The binder covers a surface of an AMMECR1 domain-containing protein from an Atribacteria bacterium, formed by several β-strands and neighboring loops. This surface presents exposed phenylalanines, a strand edge open to backbone hydrogen bonding, and an arginine to one side. All structures and outcomes described here are computational predictions, not experimental measurements.

Target sequence: MKAKEESAYVRLARETVENYIKHGKIITPPLGLPEEMTNQKAGAFVSIKKFGNLRGCIGTFMPTQENIAQEIIKNAISAAVDDPRFSPVTVSELGDLIIFSSLF

Starting binder sequence: ESFYEFLKKNADDLGKLNLKVAGEPEEEDDAARMKKFIKIVKEFGQGSPEAKAIAERLIKEFKESDFYKAVMQ

Co-folded model of the target and the binder:
């Protein structure tokens, strides 16, 4: 049985949420990302689900940041703590989250 | 009306779903972006009865627009 691989977008969003919630740290784009993520701009969406239900989300239809990686980093934090319909994500919830991300 | 004009006109309601309209999108409307818009609005319209009502109204108006029909038919 082969493990399912996450996209680079999803991995970045997850790393961002975990670092922010656990440590209050806003990461910079890690080394090894596909070059387009640091060389191109796009709008992006990030959604967080918990047990099949929406837990928080943010979407930008047009780019607002210098590149895709920064767009995802910003939106992942906002999905976790800046969706007014939901309370901020807590450390204890992290293991239960399913995070989605893609470009618009 | 164009897709961008639809977004700008509905920016407040989209904002209630945590969907932000900023910058200048491409002028051309295409089927892939329209399908993605609908999927995103359905997903982001969860979480409360109010959000669901906003999402349903936005999708209905979107599908009734002349630009949607011109691209998706």
């Amino acid at each position: 049985m082969k493990a399912k691989e996450e996209s680079a977008y999803v991995r970045l969003a997850r790393e961002t949420v975990e670092n922010y919630i656990k440590h209050g740290k806003i990461i910079t784009p890690p080394l090894g990302l596909p070059e387009e993520m640091t060389n191109q701009k796009a709008g992006a969406f990030v959604s967080i689900k918990k047990f099949g239900n929406l837990r928080g989300c943010i979407g930008t239809f047009m780019p607002t940041q210098e590149n895709i990686a920064q767009e995802i980093i910003k939106n992942a934090i906002s999905a976790a703590v800046d969706d007014p319909r939901f309370s901020p994500v807590t450390v204890s919830e992290l293991g239960d989250l399913i995070i989605f991300s893609s470009l618009f | 009306e164009s897709f961008y004009e639809f977004l700008k006109k509905n920016a407040d309601d989209l904002g209630k779903l945590n969907l932000k309209v900023a910058g200048e999108p491409e002028e051309e409307d295409d089927a892939a972006r329209m399908k993605k818009f609908i999927k995103i609005v359905k997903e982001f319209g969860q979480g409360s009865p109010e959000a669901k009502a906003i999402a349903e109204r936005l999708i209905k108006e979107f599908k009734e627009s002349d630009f949607y029909k011109a691209v998706m038919q």

The binder meets the target mainly through its first two helices and the long loop between them, which runs alongside the target's Gly59 to Phe61.

## Asp30 in the long loop

Changing the binder's Asp30 to Ser gives a design that scores far below the starting one. Asp30 has no steady contact with the target, yet the variant cannot be placed with confidence. The contacts do not explain this, although the aspartate may help to organize the binder itself just ahead of helix 2.

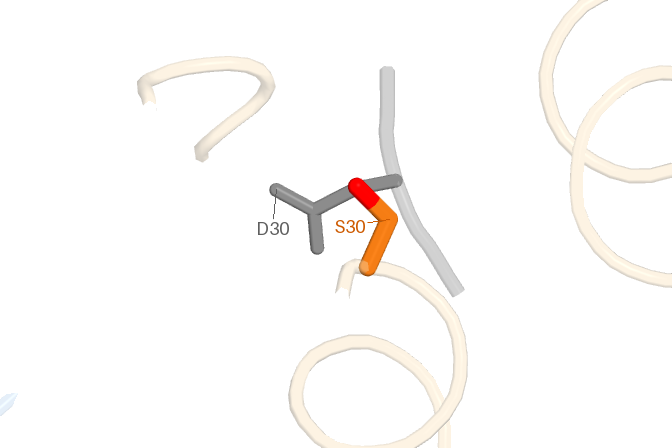
Asp30 to Ser overlaid on the earlier pose, with the old side chain gray and the new one orange; target residues, blue in the close-ups, are too distant to appear. Each close-up shows one of several predicted models, with close polar atoms joined by dashes; the text counts only contacts that most of the models share.

## Tyr4 and Leu17

Changing Tyr4 to Phe and Leu17 to Val, both in the binder's first helix, is strongly disfavored by the calculation. Tyr4 ordinarily rests against the target's Met62, and the backbone of Leu17 hydrogen-bonds to the target's Arg85. The variant has no reliable pose. Either the lost hydroxyl or the β-branched valine, which suits helices less well, could be responsible.

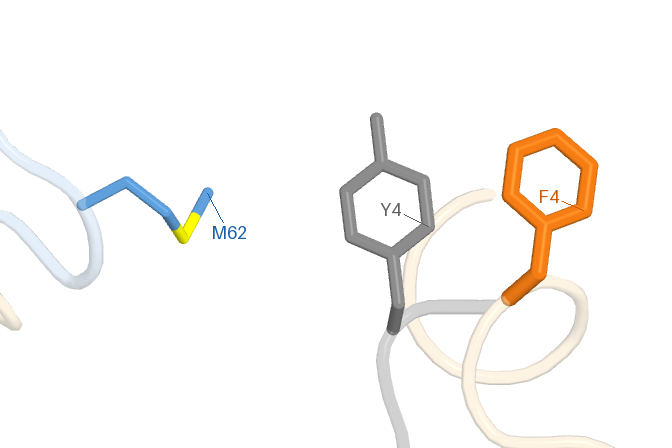
Tyr4 to Phe overlaid on the earlier pose, beside the target's Met62.

## Histidine at position 44

With Phe44 to His in helix 2, the design is a much poorer predicted binder. The phenylalanine lies against the target's Phe45, Cys57, Ile58 and Gly59, while its backbone hydrogen-bonds to the target's Arg85. A smaller, more polar ring plausibly offers this largely nonpolar patch less, and here the placement of the binder becomes uncertain.

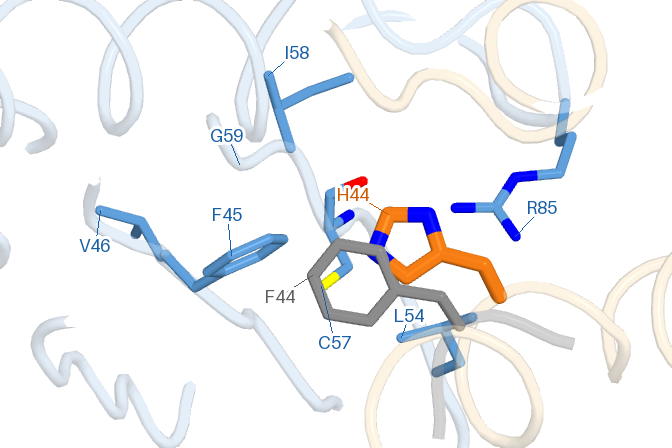
Phe44 to His among target residues including Phe45, Cys57, Ile58, Gly59 and Arg85.

## Leu7 and Lys20

The design combining Leu7 to Gln with Lys20 to Tyr scores far below the starting design and has no dependable pose. In helix 1, Leu7 touches the target's Phe61, a partner less suited to a polar amide. In the loop, Lys20 contacts the target's Ile58 and pairs its backbone with the target's Gly59 and Phe61. The effects of the two changes cannot be separated.

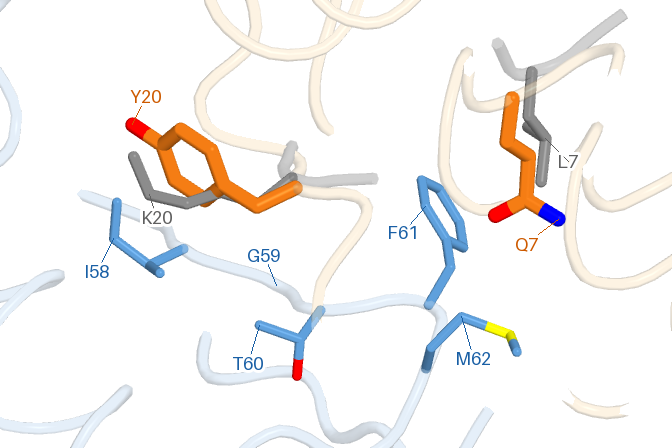
Lys20 to Tyr and Leu7 to Gln near the target's Ile58 to Met62.

## Ile40 and Ala51

Ile40 to Val, together with Ala51 to Asp, is favored by the calculation, and both changes enter the best design so far. In helix 2, the shorter valine keeps contact with the target's Phe45 but gives up its Phe104. In helix 3, where alanine only grazed the target's Arg85, aspartate forms a salt bridge with it. The binder's Lys20 also gains contact with the target's Thr60. The charge pair is an appealing explanation, though this design does not isolate it.

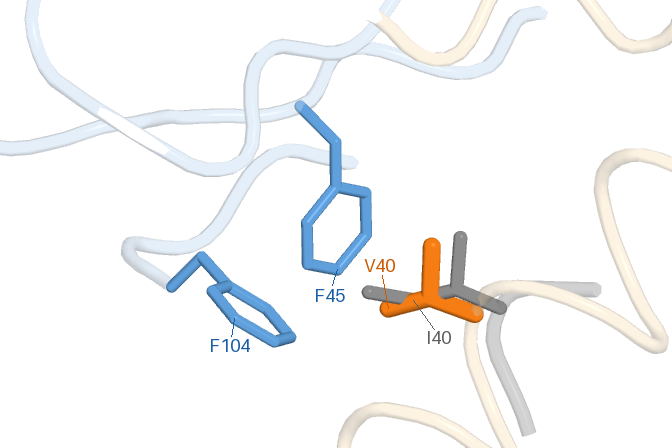
Ile40 to Val beside the target's Phe45 and Phe104.

## Histidine 44 alongside Val40 and Asp51

Applied to this new background, Phe44 to His scores about level with the best design so far and is not retained. Histidine keeps the target's Cys57 and Ile58 and the backbone hydrogen bond to its Arg85, while losing its Phe45 and Gly59. The same change was severely penalized earlier, which suggests that Val40, Asp51 or both make the interface more forgiving.

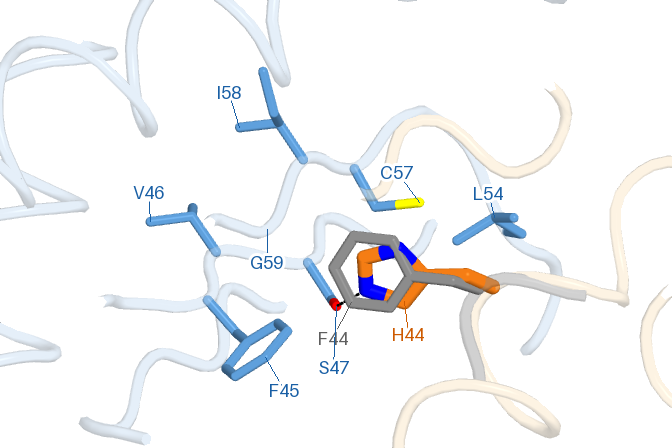
Phe44 to His in the updated design, near the target's Phe45, Cys57, Ile58 and Gly59.

## Asp51 in helix 3

Asp51 to Gln yields a far poorer predicted binder than the best design so far. Glutamine still touches the target's Arg85, but its neutral amide cannot form the salt bridge. Because this is the only change, it is good evidence that the aspartate matters, most likely through its negative charge.

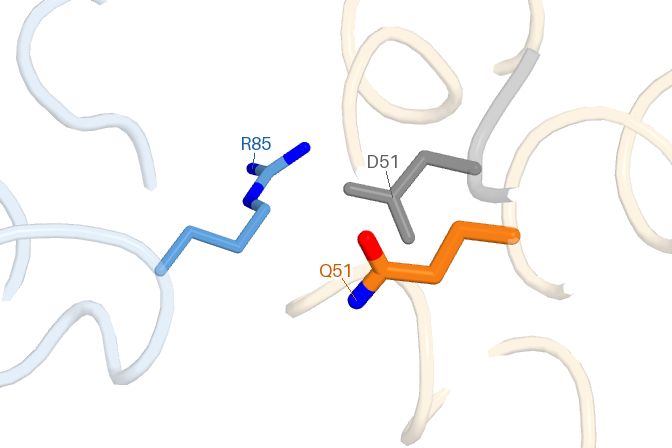
Asp51 to Gln next to the target's Arg85.

## Leu19 and Lys20

The calculation heavily disfavors Leu19 to Tyr combined with Lys20 to Glu, and finds no convincing pose. Leu19 normally sits against the target's Gly59 and Phe61, while Lys20 pairs with their backbone and touches the target's Thr60. Backbone bonds need no particular side chain, but added bulk or reversed charge could displace the loop that makes them.

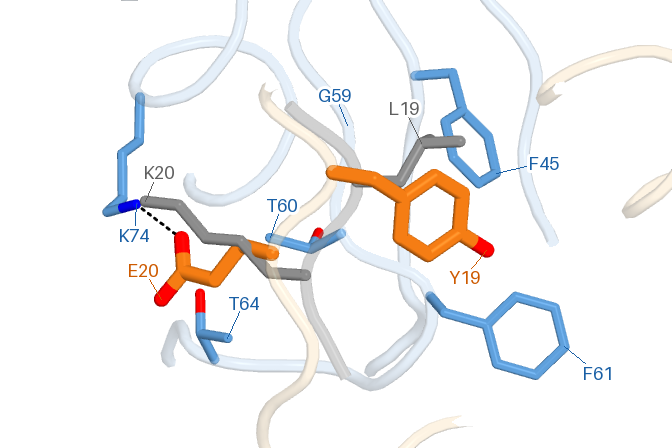
Lys20 to Glu and Leu19 to Tyr, with target residues including Gly59, Thr60, Phe61 and Lys74.

## Isoleucine at position 44

Phe44 to Ile scores below the best design so far. Isoleucine keeps the target's Phe45 and Cys57 but loses its Ile58 and Gly59, along with the backbone hydrogen bond to its Arg85. A new hydrogen bond from the binder's Arg33 to the backbone of the target's Phe61 does not compensate. Since histidine is tolerated in this background, a flat ring may matter more here than hydrophobicity alone.

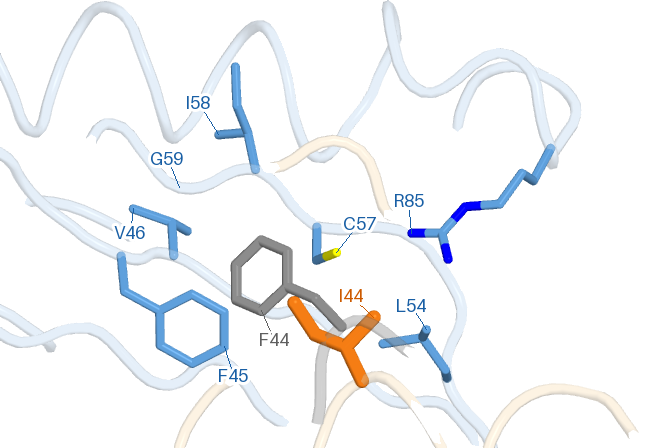
Phe44 to Ile among target residues including Phe45, Cys57, Ile58, Gly59 and Arg85.

## Leu7 and Glu43

Pairing Leu7 to Gln with Glu43 to Gln produces a much poorer predicted binder, whose position on the target is unresolved. Glu43, in helix 2, hydrogen-bonds to the target's Ser47, which glutamine could in principle also do. Suspicion therefore falls on placing a polar residue against the target's Phe61. Both designs with Gln7 fare badly, although neither tests it alone.

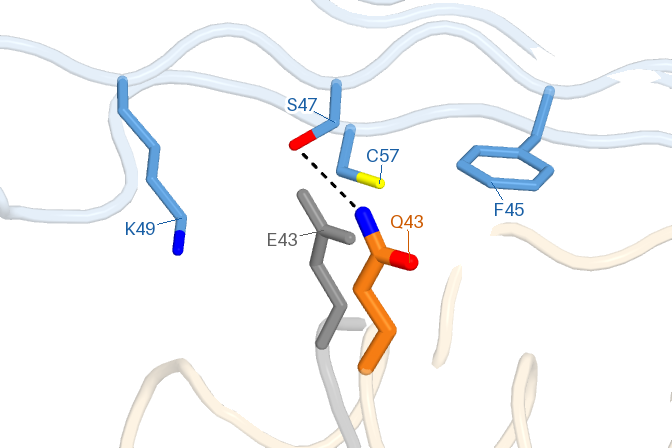
Glu43 to Gln near the target's Phe45, Ser47, Lys49 and Cys57.

## Pro25 and Glu43

Pro25 to Phe with Glu43 to Leu leaves the prediction essentially unchanged, and neither is kept. In the loop, phenylalanine contacts the target's Met62 as proline did. Leucine stays against the target's Ser47 without hydrogen-bonding to it. That bond thus appears dispensable, unless the two changes offset each other.

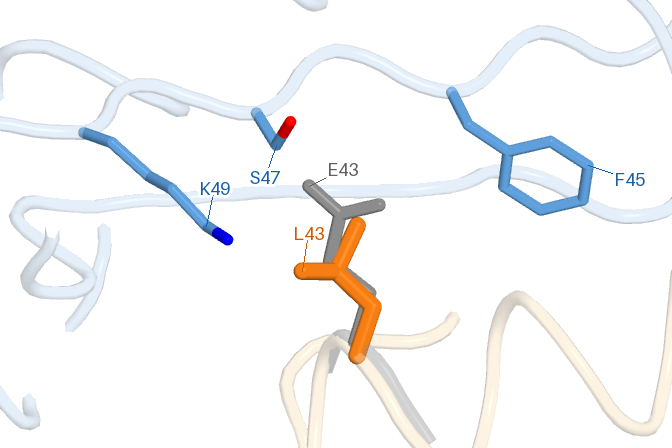
Glu43 to Leu beside the target's Phe45, Ser47 and Lys49.

## Phe44 and Gln46

A design carrying Phe44 to Leu and Gln46 to His scores far below the best design so far and cannot be positioned reliably. Leucine removes the ring from the patch around the target's Cys57 and Ile58, while histidine replaces a loop residue lying against the target's Leu54. The result fits a preference for a ring at position 44, but His46 may share responsibility.

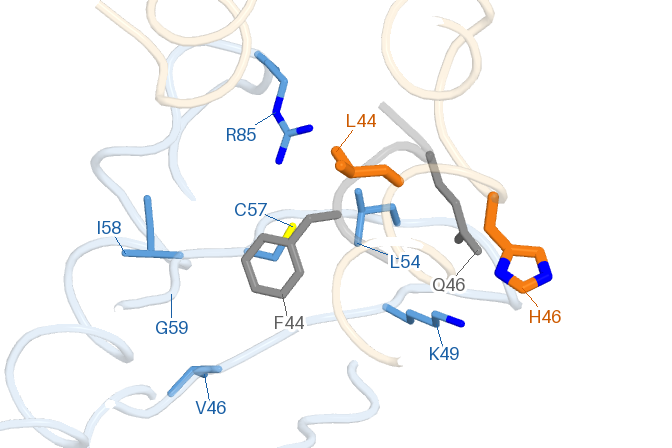
Phe44 to Leu and Gln46 to His overlaid on the earlier pose, near target residues including Leu54, Cys57, Ile58 and Arg85.

## Methionine at position 7

Leu7 to Met makes a better predicted binder, which becomes the best design so far. Methionine preserves the contact with the target's Phe61, and the binder's Lys36 gains a hydrogen bond to the target's Ser102. Unlike glutamine, methionine is nonpolar, and its flexible, unbranched chain may fit the aromatic ring more comfortably than leucine does, letting the binder settle a little differently.

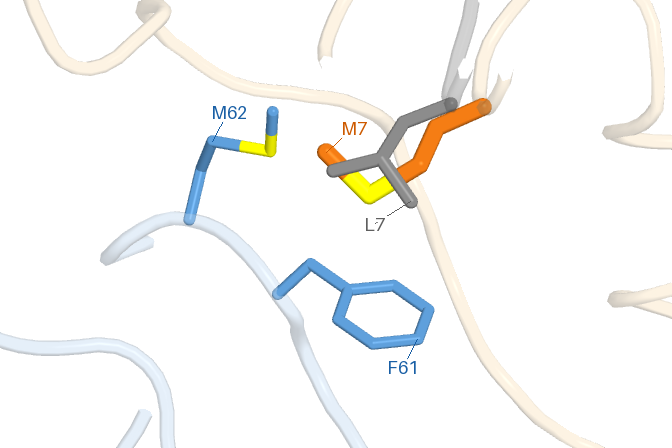
Leu7 to Met beside the target's Phe61 and Met62.

## Leu17 and Arg33

Leu17 to His with Arg33 to Glu is strongly disfavored, leaving no trustworthy pose. Leu17 supplies a backbone hydrogen bond to the target's Arg85, and Arg33, in helix 2, lies against the target's Phe104. Glutamate is shorter and oppositely charged, so it may suit that aromatic face poorly. Histidine could also disturb the end of helix 1, and the cause remains open.

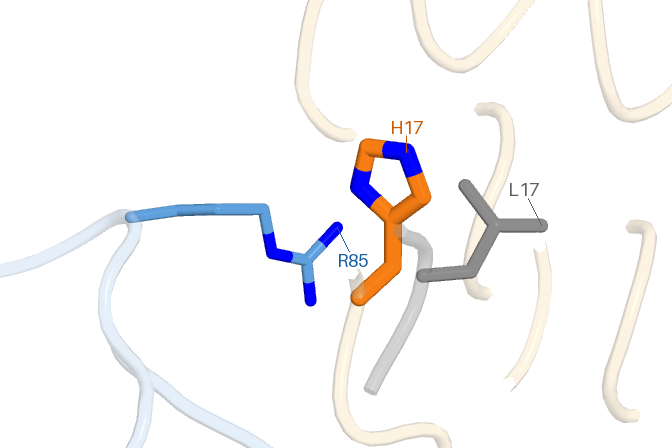
Leu17 to His overlaid on the earlier pose, near the target's Arg85.

## Asn18 and Pro25

Changing Asn18 to Gly and Pro25 to Met gives a design that scores above the best design so far, and both loop changes are carried forward. Glycine retains the backbone pairing with the target's Gly59 but loses asparagine's hydrogen bond to the backbone of the target's Cys57 and its contacts with the target's Ile58 and Asp83. The binder's Leu19 also loses its contact with the target's Gly59.

Methionine, meanwhile, lies against the target's Met62, which proline only brushed in the preceding best design. Closer nonpolar contact, or a loop that turns more easily at glycine, might outweigh the losses, but neither change is tested alone.

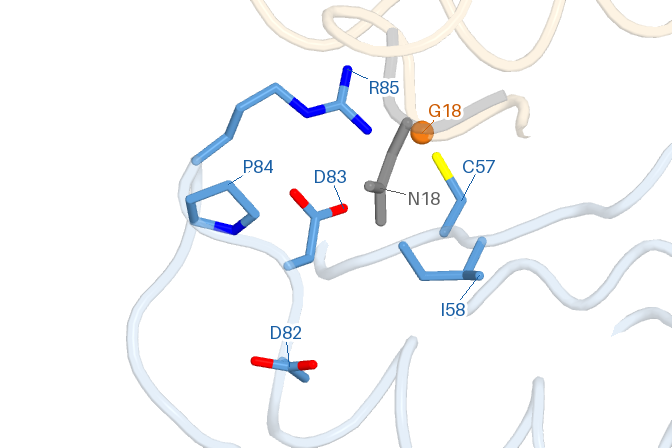
Asn18 to Gly near the target's Cys57, Ile58 and Asp82 to Arg85.

## Ala22 and Gly47

The calculation is roughly indifferent to Ala22 to Gly combined with Gly47 to Ala, so these loop changes are set aside. Position 22 has only marginal contact with the target's Met62 either way. At position 47, glycine skims the target's Leu54 and Phe86, whereas alanine rests against its Arg85 and Phe86.

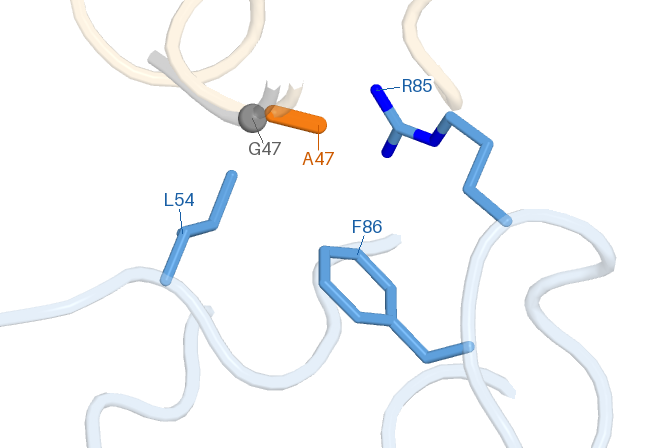
Gly47 to Ala, from the design that also carries Gly22, near the target's Leu54, Arg85 and Phe86.

## Gly47 alone

By itself, Gly47 to Ala scores about the same as the best design so far and is not adopted. Alanine again reaches the target's Arg85 and Phe86. There is evidently room for a methyl group but no clear reward for it, and the earlier pair is unlikely to conceal large opposing effects.

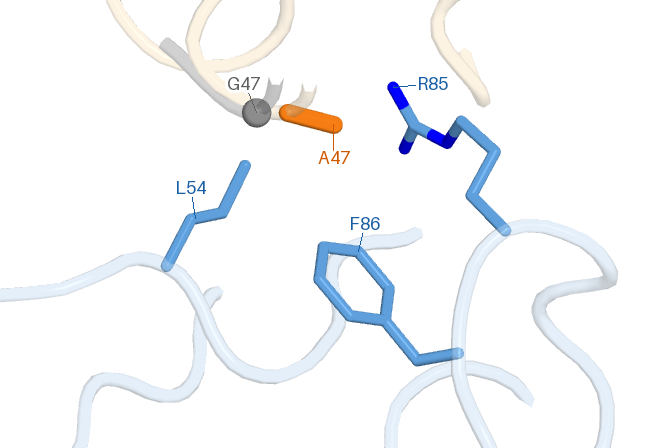
Gly47 to Ala as a single change, near the target's Leu54, Arg85 and Phe86.

## Glu24 and Gln46

With Glu24 to Pro and Gln46 to Glu, both in loops, the design is neither a better nor a poorer predicted binder, and the changes are not kept. Position 24 stays at the fringe of the target's Met62. Glu46 forms a salt bridge with the target's Lys49, where glutamine only grazed that residue and the target's Leu54. An exposed charge pair may gain little over its interactions with water.

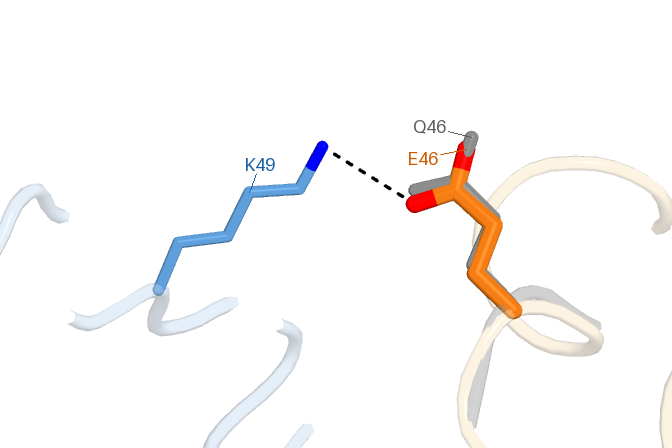
Gln46 to Glu beside the target's Lys49.

## What the predictions favor

The best design overall carries Leu7 to Met, Asn18 to Gly, Pro25 to Met, Ile40 to Val and Ala51 to Asp. It scores far above the starting design, and its interface is modelled with confidence.

Final binder sequence: ESFYEFMKKNADDLGKLGLKVAGEMEEEDDAARMKKFIKVVKEFGQGSPEDKAIAERLIKEFKESDFYKAVMQ

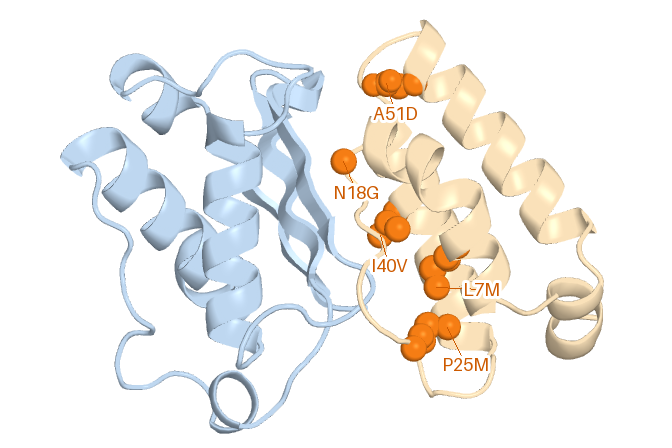
The final complex, with the target pale blue, the binder pale orange and the side chains that differ from the start as orange spheres.

The predictions favor nonpolar cover for the target's exposed hydrophobic residues. Its Phe61 is met by the binder's Met7, Leu14, Leu19, Val21, Phe37 and Val40, with methionine preferred to leucine at position 7. Its Met62 is covered by the binder's Tyr4, Val21 and Met25, and its Phe104 by the binder's Phe3, Arg33 and Lys36. Binder position 44 favors a flat ring over the patch around the target's Cys57 and Ile58, with phenylalanine the safer choice across backgrounds.

The clearest polar preference is for aspartate at binder position 51, facing the target's Arg85, which also bonds to the binder's backbone at positions 17 and 44. The binder's Gly18 and Lys20 maintain backbone pairing with the target's Gly59 and Phe61. Extra contacts from binder positions 46 and 47 bring no evident predicted benefit.

The calculations argue against neutralizing Asp51, putting an aliphatic residue at position 44, or replacing Asp30 with serine. On evidence from paired changes only, they also advise caution over a polar residue at position 7 and over altering the binder's Leu17, Leu19 or Lys20.